The target is competence protein ComEA from an Oceanospirillaceae bacterium.

Target sequence: MKFIPFISALCLSLMLSWSPLSFGAGESINLNTANAQEIAEALSGVGPVKALAIIALRDELGGFTDINQLLKVKGIGVSTIQRIGEQIVLE

Starting nanobody, numbered sequentially along the chain: QVQLQESGGGLVQPGGSLRLSCAASGRTNNSGFMGWFRQAPGKGREFVASIRLSDSSTDYTDSVKGRFTISRDNAKNTMYLQMNNLKPEDTATYYCARTYVNLRLRGEDDWVHWGQGTQVTVSS

This is the structural model for those sequences.
């Protein structure tokens, strides 16, 4: 019986995700909900160590309310905030 | 990336009024400030006014206090500069600008994104 093996099902799955969503570092990121991997992948100049430090600071503060709070993370200064600030959401 | 577009400039007589607009589009958020700078021929860009996006608090250079009012419409991502009692010395190209650090800074080098400018000419 040849079912539709192929059902097509195959076709369904494949299309999606290869669309380049929005290529580059332009994606917005919510620092109050993102995990360390998402932070490190989204924010130029913020690698895994800084991303974990951001998460630790978020937990200590009970959430971010002001982008200047990121200045407490070693290696994040004013120039970093100016570079990444367009992407940051604090909801 | 955020994009800034000014409008509303023109020619006006001394004592007149103009309202400038700056529409922000693209990726927007409430960190930092939007502001206005102006540049007369042969001079650098000078700070005019700013508004903090988180709480709408304002700052003005002394020469415009009492005459200019900065405001914004959050729903439209648009900032305004109401300019009253205009003087010939207010003649300049006016630029909208954006910065993300939440520090009140007046230097043109402290601001990250800029519009293309709109001309205001105050003359008889």
């Amino acid at each position: 019986m040849k079912f539709i093996p192929f059902i097509s099902a195959l076709c369904l799955s494949l299309m999606l995700s290869w669309s380049p969503l929005s290529f580059g570092a332009g994606e917005s990121i919510n620092l109050n909900t993102a995990n360390a991997q998402e932070i490190a992948e989204a924010l130029s100049g913020v690698g895994p160590v800084k991303a974990l430090a951001i998460i630790a600071l978020r937990d200590e503060l009970g959430g971010f309310t002001d982008i200047n709070q990121l200045l407490k993370v070693k290696g994040i200064g004013v120039s970093t905030i100016q570079r990444i600030g367009e992407q940051i959401v604090l909801e | 990336q955020v994009q800034l577009q000014e409008s509303g400039g023109g020619l006006v007589q001394p004592g007149g009024s103009l309202r400038l607009s700056c529409a922000a589009s693209g990726r927007t958020n409430n960190s930092g400030f939007m502001g206005w700078f102006r540049q007369a021929p042969g001079k650098g860009r000078e700070f005019v006014a700013s508004i903090r996006l988180s709480d709408s608090s304002t700052d003005y250079t002394d020469s415009v206090k009492g005459r200019f009012t900065i405001s914004r419409d959050n729903a439209k991502n648009t900032m305004y500069l109401q300019m009253n009692n205009l003087k010939p010395e207010d003649t300049a190209t006016y630029y909208c600008a954006r910065t993300y650090v939440n520090l009140r800074l007046r230097g043109e080098d402290d601001w990250v994104h800029w519009g293309q400018g709109t001309q205001v000419t105050v003359s008889s």

Every effect described here comes from comparing predicted structures, so both contacts and outcomes are computed rather than measured.

## Mutant 1: Arg27Met and Thr99Pro

With Arg27Met in CDR1 and Thr99Pro in CDR3, the nanobody is expected to be a much weaker binder than the starting design, our first incumbent. Originally, Arg27 rests against the target's Ser28 and hydrogen-bonds to it, while Thr99 hydrogen-bonds to the target's Gln82. Neither new side chain suits that polar role, and proline also constrains the backbone. The mutant has no reliable predicted pose, and either substitution could be responsible.

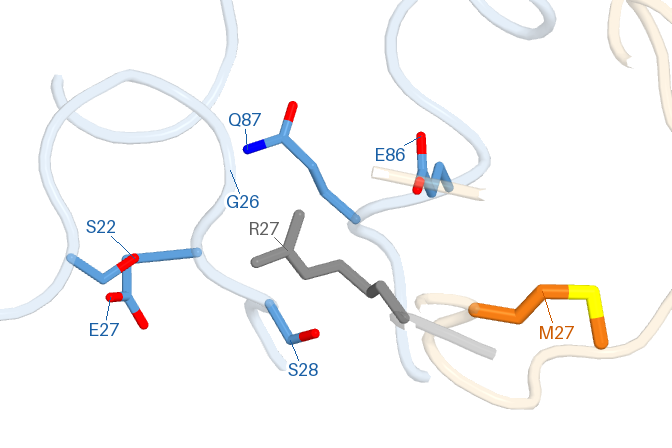
Arg27Met, laid onto the earlier pose near target Ser28 and Glu86, with the old side chain gray, the new one orange and target residues blue. Here and below, any dashes link polar atoms that lie close in one sampled model; the text counts only contacts that most of the models share.

## Mutant 2: Tyr100Arg

Tyr100Arg, in CDR3, is expected to make a far weaker binder. The incumbent's tyrosine lies against the target's Gly85 and Glu86, and its backbone hydrogen-bonds to Gln82 on the same helix. Arginine might seem a natural partner for a glutamate, yet no convincing complex emerges. Glycine leaves the helix surface exposed, and a broad ring probably covers it better than a flexible, charged chain.

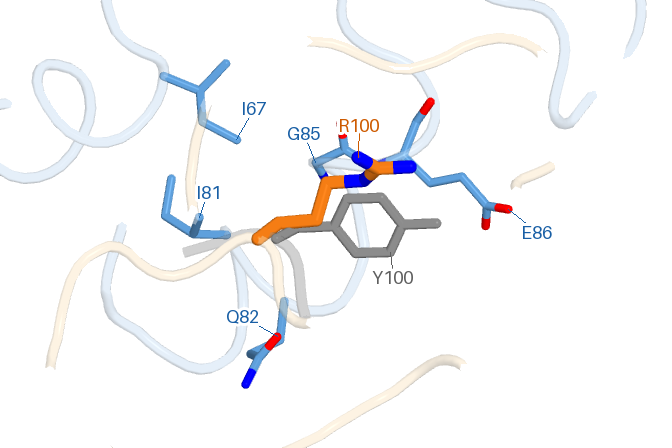
Tyr100Arg beside target Gln82, Gly85 and Glu86.

## Mutant 3: Tyr100Arg and Val112Pro

Pairing Tyr100Arg with Val112Pro again gives what is expected to be a much weaker binder. Val112, late in CDR3, normally leans on the target's Gln82. The mutant cannot be placed on the target with confidence, but that was already true with the arginine alone. We learn only that proline does not rescue it.

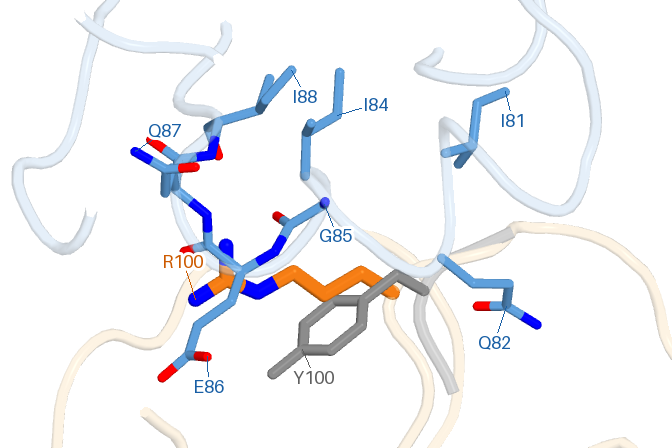
Tyr100Arg, laid onto the earlier pose near target Gln82, Gly85 and Glu86.

## Mutant 4: Tyr100Asp and Asn102Ser

A far weaker binder is expected from Tyr100Asp with Asn102Ser, both in CDR3. In the incumbent, Asn102 hydrogen-bonds to the target's Asp66 and, through its own backbone, to Asn68. The mutant's pose is too uncertain to read. Replacing the ring at 100 with a negative charge near the target's Glu86 is a plausible cause, though this pair cannot separate the substitutions.

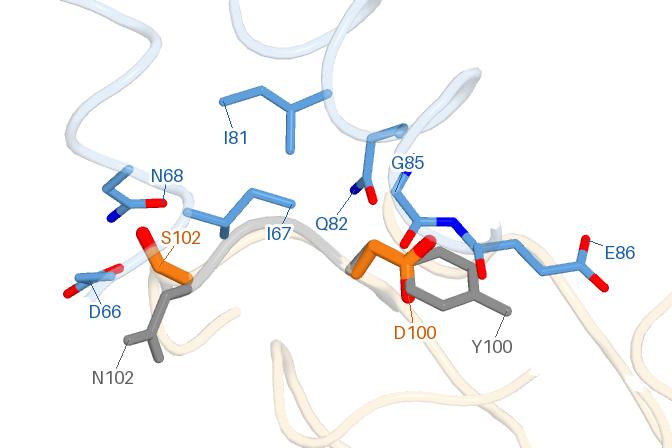
Tyr100Asp and Asn102Ser, laid onto the earlier pose near target Asp66, Asn68 and Glu86.

## Mutant 5: Val112Asn

On its own, Val112Asn is expected to yield a much weaker binder. Valine's contact with the target's Gln82 looks modest, but with asparagine there the prediction no longer settles on a trustworthy pose. The branched, nonpolar side chain may both support Gln82 and help shape CDR3, jobs that a polar amide could do less well.

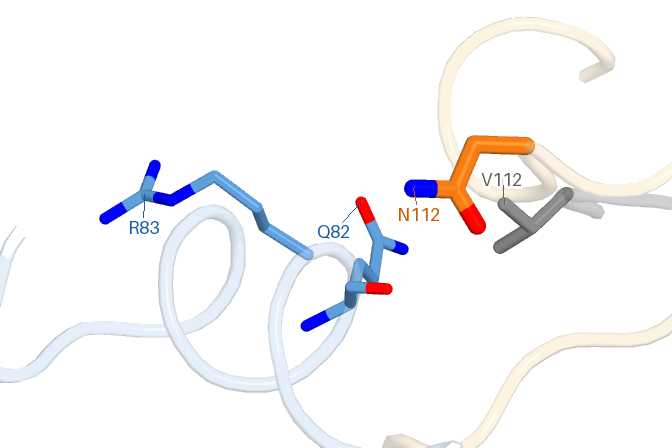
Val112Asn next to target Gln82 and Arg83.

## Mutant 6: Arg27Phe and Tyr100Leu

The mutant carrying Arg27Phe and Tyr100Leu is expected to be a weaker binder. Phe27 gives up arginine's contacts with the target's Ser28 and only grazes Glu86, while the neighbouring binder residue, Thr28, gains packing and hydrogen bonds with that glutamate.

Leu100 keeps tyrosine's contacts, adding packing on the target's Ile67 and a backbone hydrogen bond to Asn68. A sizeable hydrophobic residue at 100 thus appears compatible with the pose. The contacts do not reveal which substitution causes the decline.

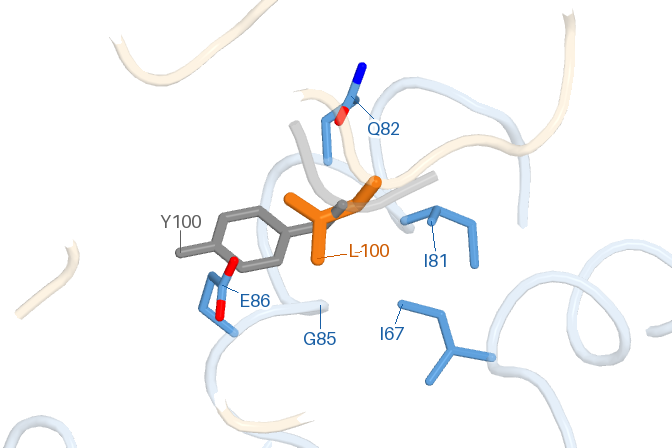
Tyr100Leu among target Ile67, Gln82, Gly85 and Glu86.

## Mutant 7: Asn102Ser

Asn102Ser alone is expected to give a stronger binder, and this mutant becomes the incumbent. Serine gives up asparagine's hydrogen bond to the target's Asp66, but retains the backbone bond to Asn68 and now nestles against that residue. A smaller side chain may let the loop sit closer, which could matter more than the lost bond. The result also points to Tyr100Asp as the likely problem in mutant 4.

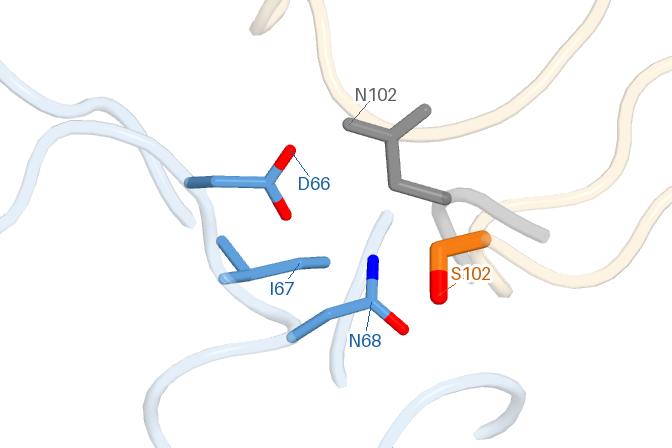
Asn102Ser beside target Asp66, Ile67 and Asn68.

## Mutant 8: Ser31Gln

Introducing Ser31Gln into CDR1 is expected to leave a much weaker binder. In the new incumbent, Ser31 sits against the target's Ile67 and hydrogen-bonds to its backbone and to Asp66. Glutamine keeps the Ile67 contacts but loses Asp66.

Elsewhere, the binder's Arg27 loses its packing on target Val89 and its salt bridge with Glu91, and Tyr100 loses its backbone bond to Asn68. New hydrogen bonds from Arg27 to the target's Gly26 backbone and from the Val101 backbone to target Gln82 apparently do not compensate. The longer side chain may be nudging both loops out of place.

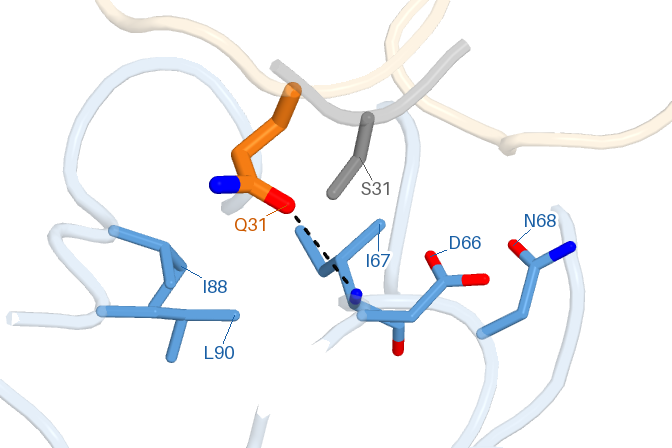
Ser31Gln near target Asp66, Ile67 and Leu90.

## Mutant 9: Val112Gln

With Val112Gln, a far weaker binder than the incumbent is expected. Glutamine still touches the target's Gln82, but the hydrogen bonds to that residue from the binder's Thr99 and Tyr100 backbone disappear. In the framework, Gln1 takes over from Val2 in packing against the target's Glu86. Together with the asparagine result, this suggests that valine helps keep the network around Gln82 aligned.

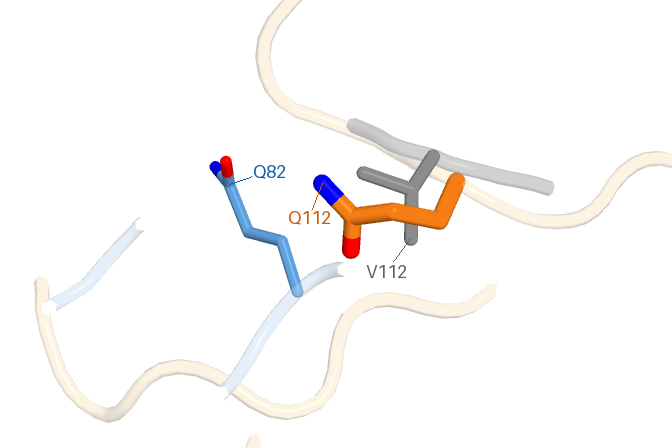
Val112Gln against target Gln82.

## Mutant 10: Thr28Gly and Val101Leu

Combining Thr28Gly in CDR1 with Val101Leu in CDR3 is expected to produce a stronger binder. Both substitutions join Ser102 in the new incumbent. Binder position 28 only brushes the target's Ile88 and Val89, before and after. Leu101 meets the same target residues as valine did, Val78, Ile81 and Gln82, while the binder's His113 loses a hydrogen bond to target Glu86.

Leucine may fill this largely hydrophobic patch better, or glycine may let CDR1 relax. The contacts show no obvious gain, and neither substitution can be credited alone.

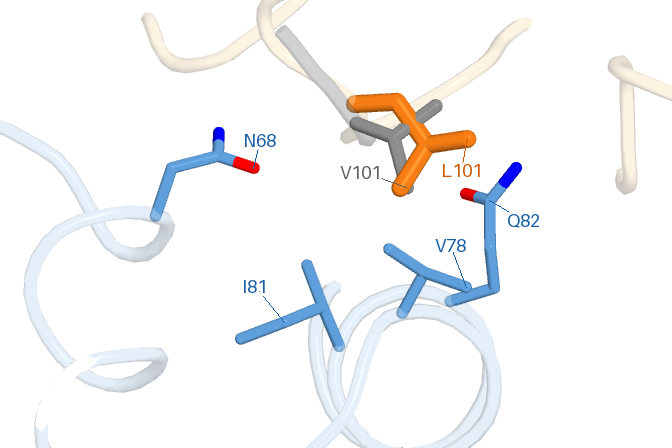
Val101Leu facing target Val78, Ile81 and Gln82.

## Mutant 11: Asn29Leu and Tyr100Phe

Asn29Leu in CDR1, together with Tyr100Phe, is expected to make a much weaker binder. Asn29 hydrogen-bonds to the target backbone at Gly85 and Ile88, and leucine trades those bonds for packing on Ile67, Ile88 and Leu90. Phe100 keeps most of tyrosine's contacts but loses the one with target Ile67, as does the binder's Ser31. His113 also comes away from target Glu86.

Leaving backbone groups without a polar partner could cost more than the new packing returns, although the missing tyrosine hydroxyl may matter too.

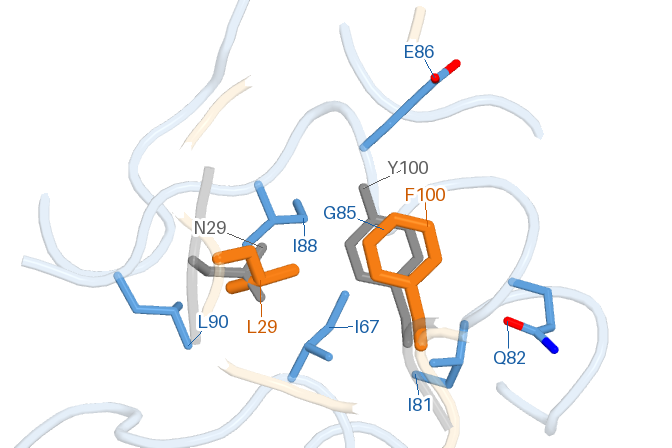
Tyr100Phe and Asn29Leu near target Ile67, Gly85, Ile88 and Leu90.

## Mutant 12: Tyr100Ser

The Tyr100Ser mutant is expected to be a far weaker binder. By now, tyrosine spans the target's Ile67, Gly85 and Glu86, and its backbone bonds to Asn68 and Gln82. Serine could in principle make the same backbone bonds, yet no dependable pose is found. The side chain's bulk seems necessary to seat the loop, and a hydroxyl alone is no replacement.

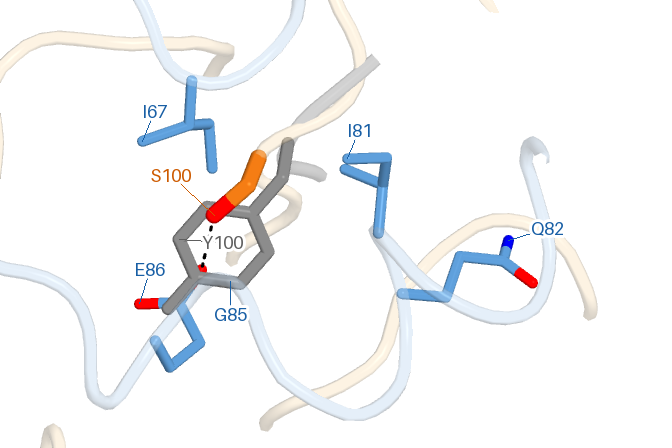
Tyr100Ser among target Ile67, Gly85 and Glu86.

## Mutant 13: Ser31Asp

A much weaker binder is the expected result of Ser31Asp. Aspartate preserves serine's packing and hydrogen bond with the target's Ile67, but brings a negative charge close to Asp66. The binder's Asn29 also loses its bonds to the target backbone at Gly85 and Ile88, and His113 leaves target Glu86. Repulsion, perhaps helped by the extra bulk, plausibly shifts CDR1.

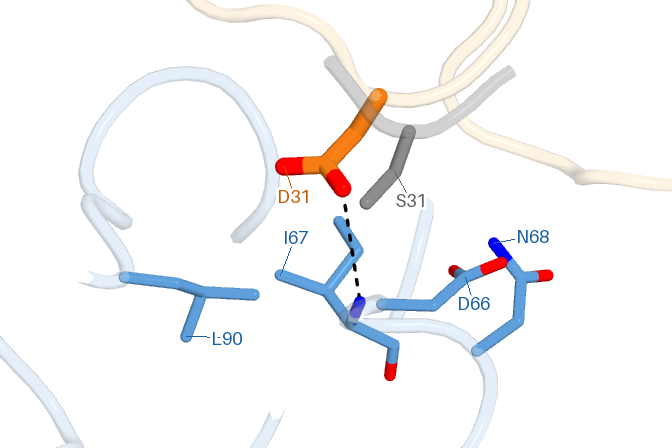
Ser31Asp beside target Asp66 and Ile67.

## Mutant 14: Tyr100Glu and Ser102Asp

Together, Tyr100Glu and Ser102Asp are expected to give a far weaker binder. The incumbent has its ring against the target's Ile67, Gly85 and Glu86 and its serine against Asn68, whereas the mutant has no credible pose. Both substitutions add negative charge near a surface already bearing Asp66 and Glu86. Repulsion is a reasonable guess, but losing the ring might be enough.

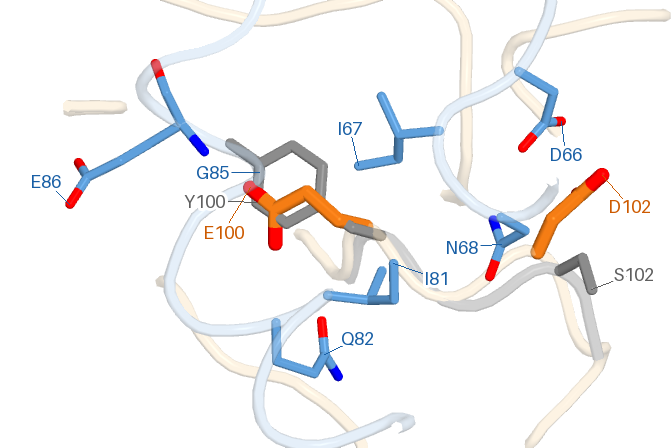
Tyr100Glu and Ser102Asp, laid onto the earlier pose near target Asp66, Asn68 and Glu86.

## Mutant 15: Ser31Tyr

Ser31Tyr is expected to result in a much weaker binder. The ring still touches the target's Ile67 and reaches Leu90, packing there and hydrogen-bonding to its backbone. However, serine's bond to the Ile67 backbone is gone, and the binder's Tyr100 and His113 lose their packing on target Ile67 and Glu86, respectively. With glutamine, aspartate and tyrosine all faring poorly, position 31 appears to have little room to spare.

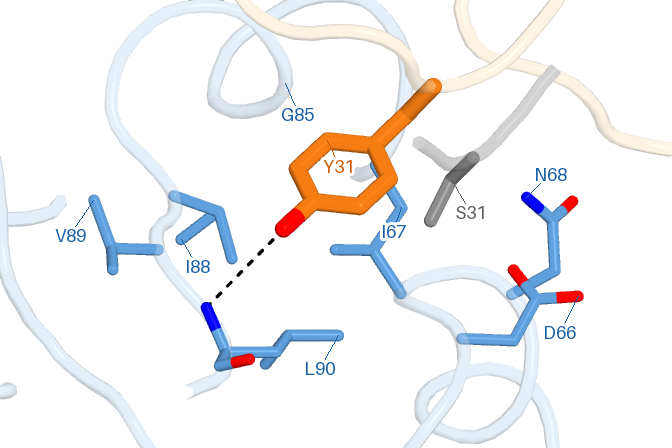
Ser31Tyr near target Ile67 and Leu90.

## Mutant 16: Ser102Thr

Ser102Thr adds just a methyl group, yet the mutant is expected to be a far weaker binder. Threonine still rests on the target's Asn68 but loses the backbone hydrogen bond to it, which both serine and asparagine made. Next door, Leu101 loses contact with the target's Ile81. Branching so close to the backbone probably distorts this stretch of CDR3 or holds it off the surface.

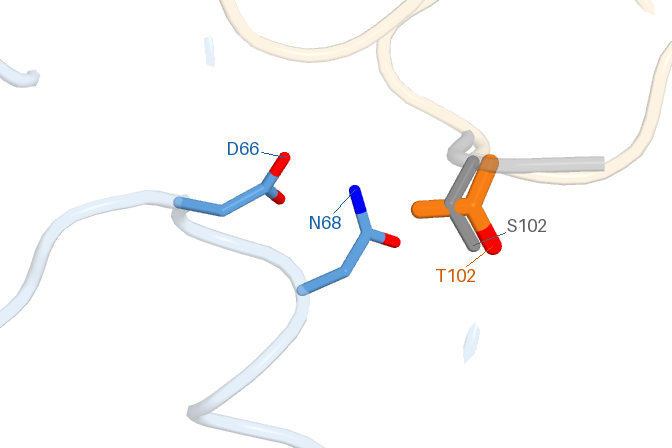
Ser102Thr beside target Asp66 and Asn68.

## Mutant 17: Thr99Lys and Tyr100Pro

With Thr99Lys and Tyr100Pro, the expectation is a much weaker binder. Both original residues hydrogen-bond to the target's Gln82, and the mutant cannot be positioned reliably. Lysine is much longer than threonine, while proline removes both the aromatic ring and the backbone NH. Either could upset the loop.

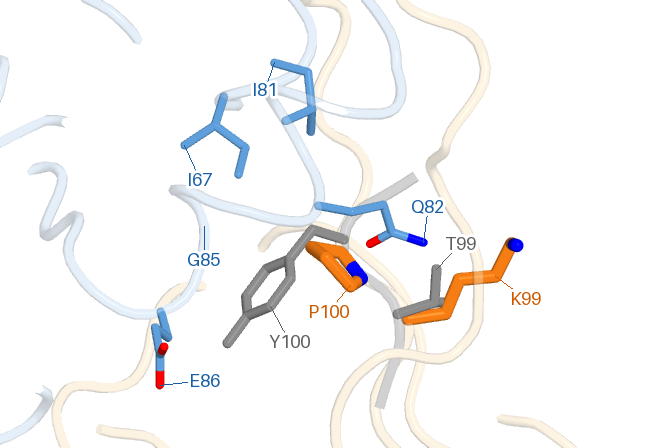
Tyr100Pro and Thr99Lys, laid onto the earlier pose near target Gln82, Gly85 and Glu86.

## Mutant 18: Tyr100Asn

Tyr100Asn is expected to be a far weaker binder than the incumbent. As with serine, the predicted pose becomes unreliable. A short amide presumably cannot cover the target's Ile67, Gly85 and Glu86 as the ring does, and removing the ring seems costly even when no charge is added.

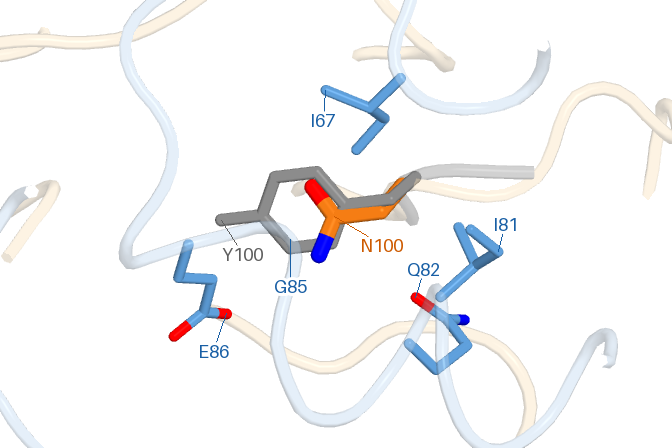
Tyr100Asn among target Ile67, Gly85 and Glu86.

## What this target wants

The best design is mutant 10, which carries Thr28Gly, Val101Leu and Asn102Ser. It is expected to be a much stronger binder than the starting nanobody, and its interface is predicted with moderate confidence.

Final sequence: QVQLQESGGGLVQPGGSLRLSCAASGRGNNSGFMGWFRQAPGKGREFVASIRLSDSSTDYTDSVKGRFTISRDNAKNTMYLQMNNLKPEDTATYYCARTYLSLRLRGEDDWVHWGQGTQVTVSS

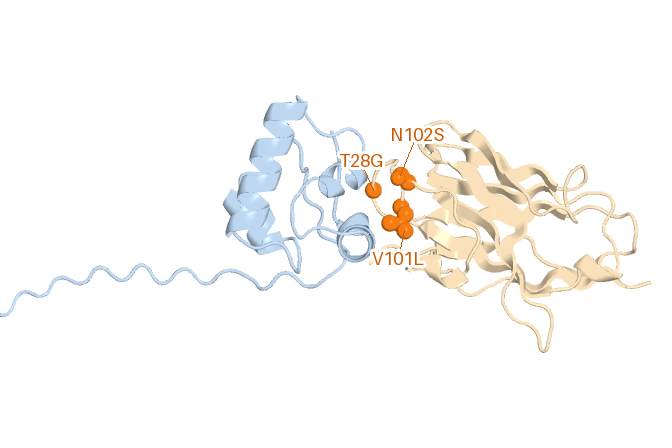
The final complex, with the target pale blue, the binder pale orange and side chains that differ from the start as orange spheres.

In CDR3, the predictions favor a large, mostly hydrophobic residue at 100, covering the target's Ile67, Gly85 and Glu86. Tyrosine does best, while leucine and phenylalanine preserve a pose in weaker-ranked double mutants. They also favor an aliphatic residue at 101 against target Val78, Ile81 and Gln82, with leucine tested only alongside Gly28, and a small, unbranched serine at 102 against target Asn68. The target's Gln82 is a hub, engaged by the binder's Thr99, Val112 and the backbones of Tyr100 and Asp110. Val2 and His113 flank the target's Glu86.

In CDR1, the favored design keeps a small, neutral serine at 31 against target Ile67. Asn29 bonds to the target backbone and Arg27 forms a salt bridge with target Glu91, though neither was changed in isolation.

The predictions argue against small polar or charged residues at 100, amides at 112, bulk at 31, branching at 102 and negative charge near the target's Asp66. They tend to reward a close fit that preserves the backbone hydrogen bonds over new contacts that displace a neighbour.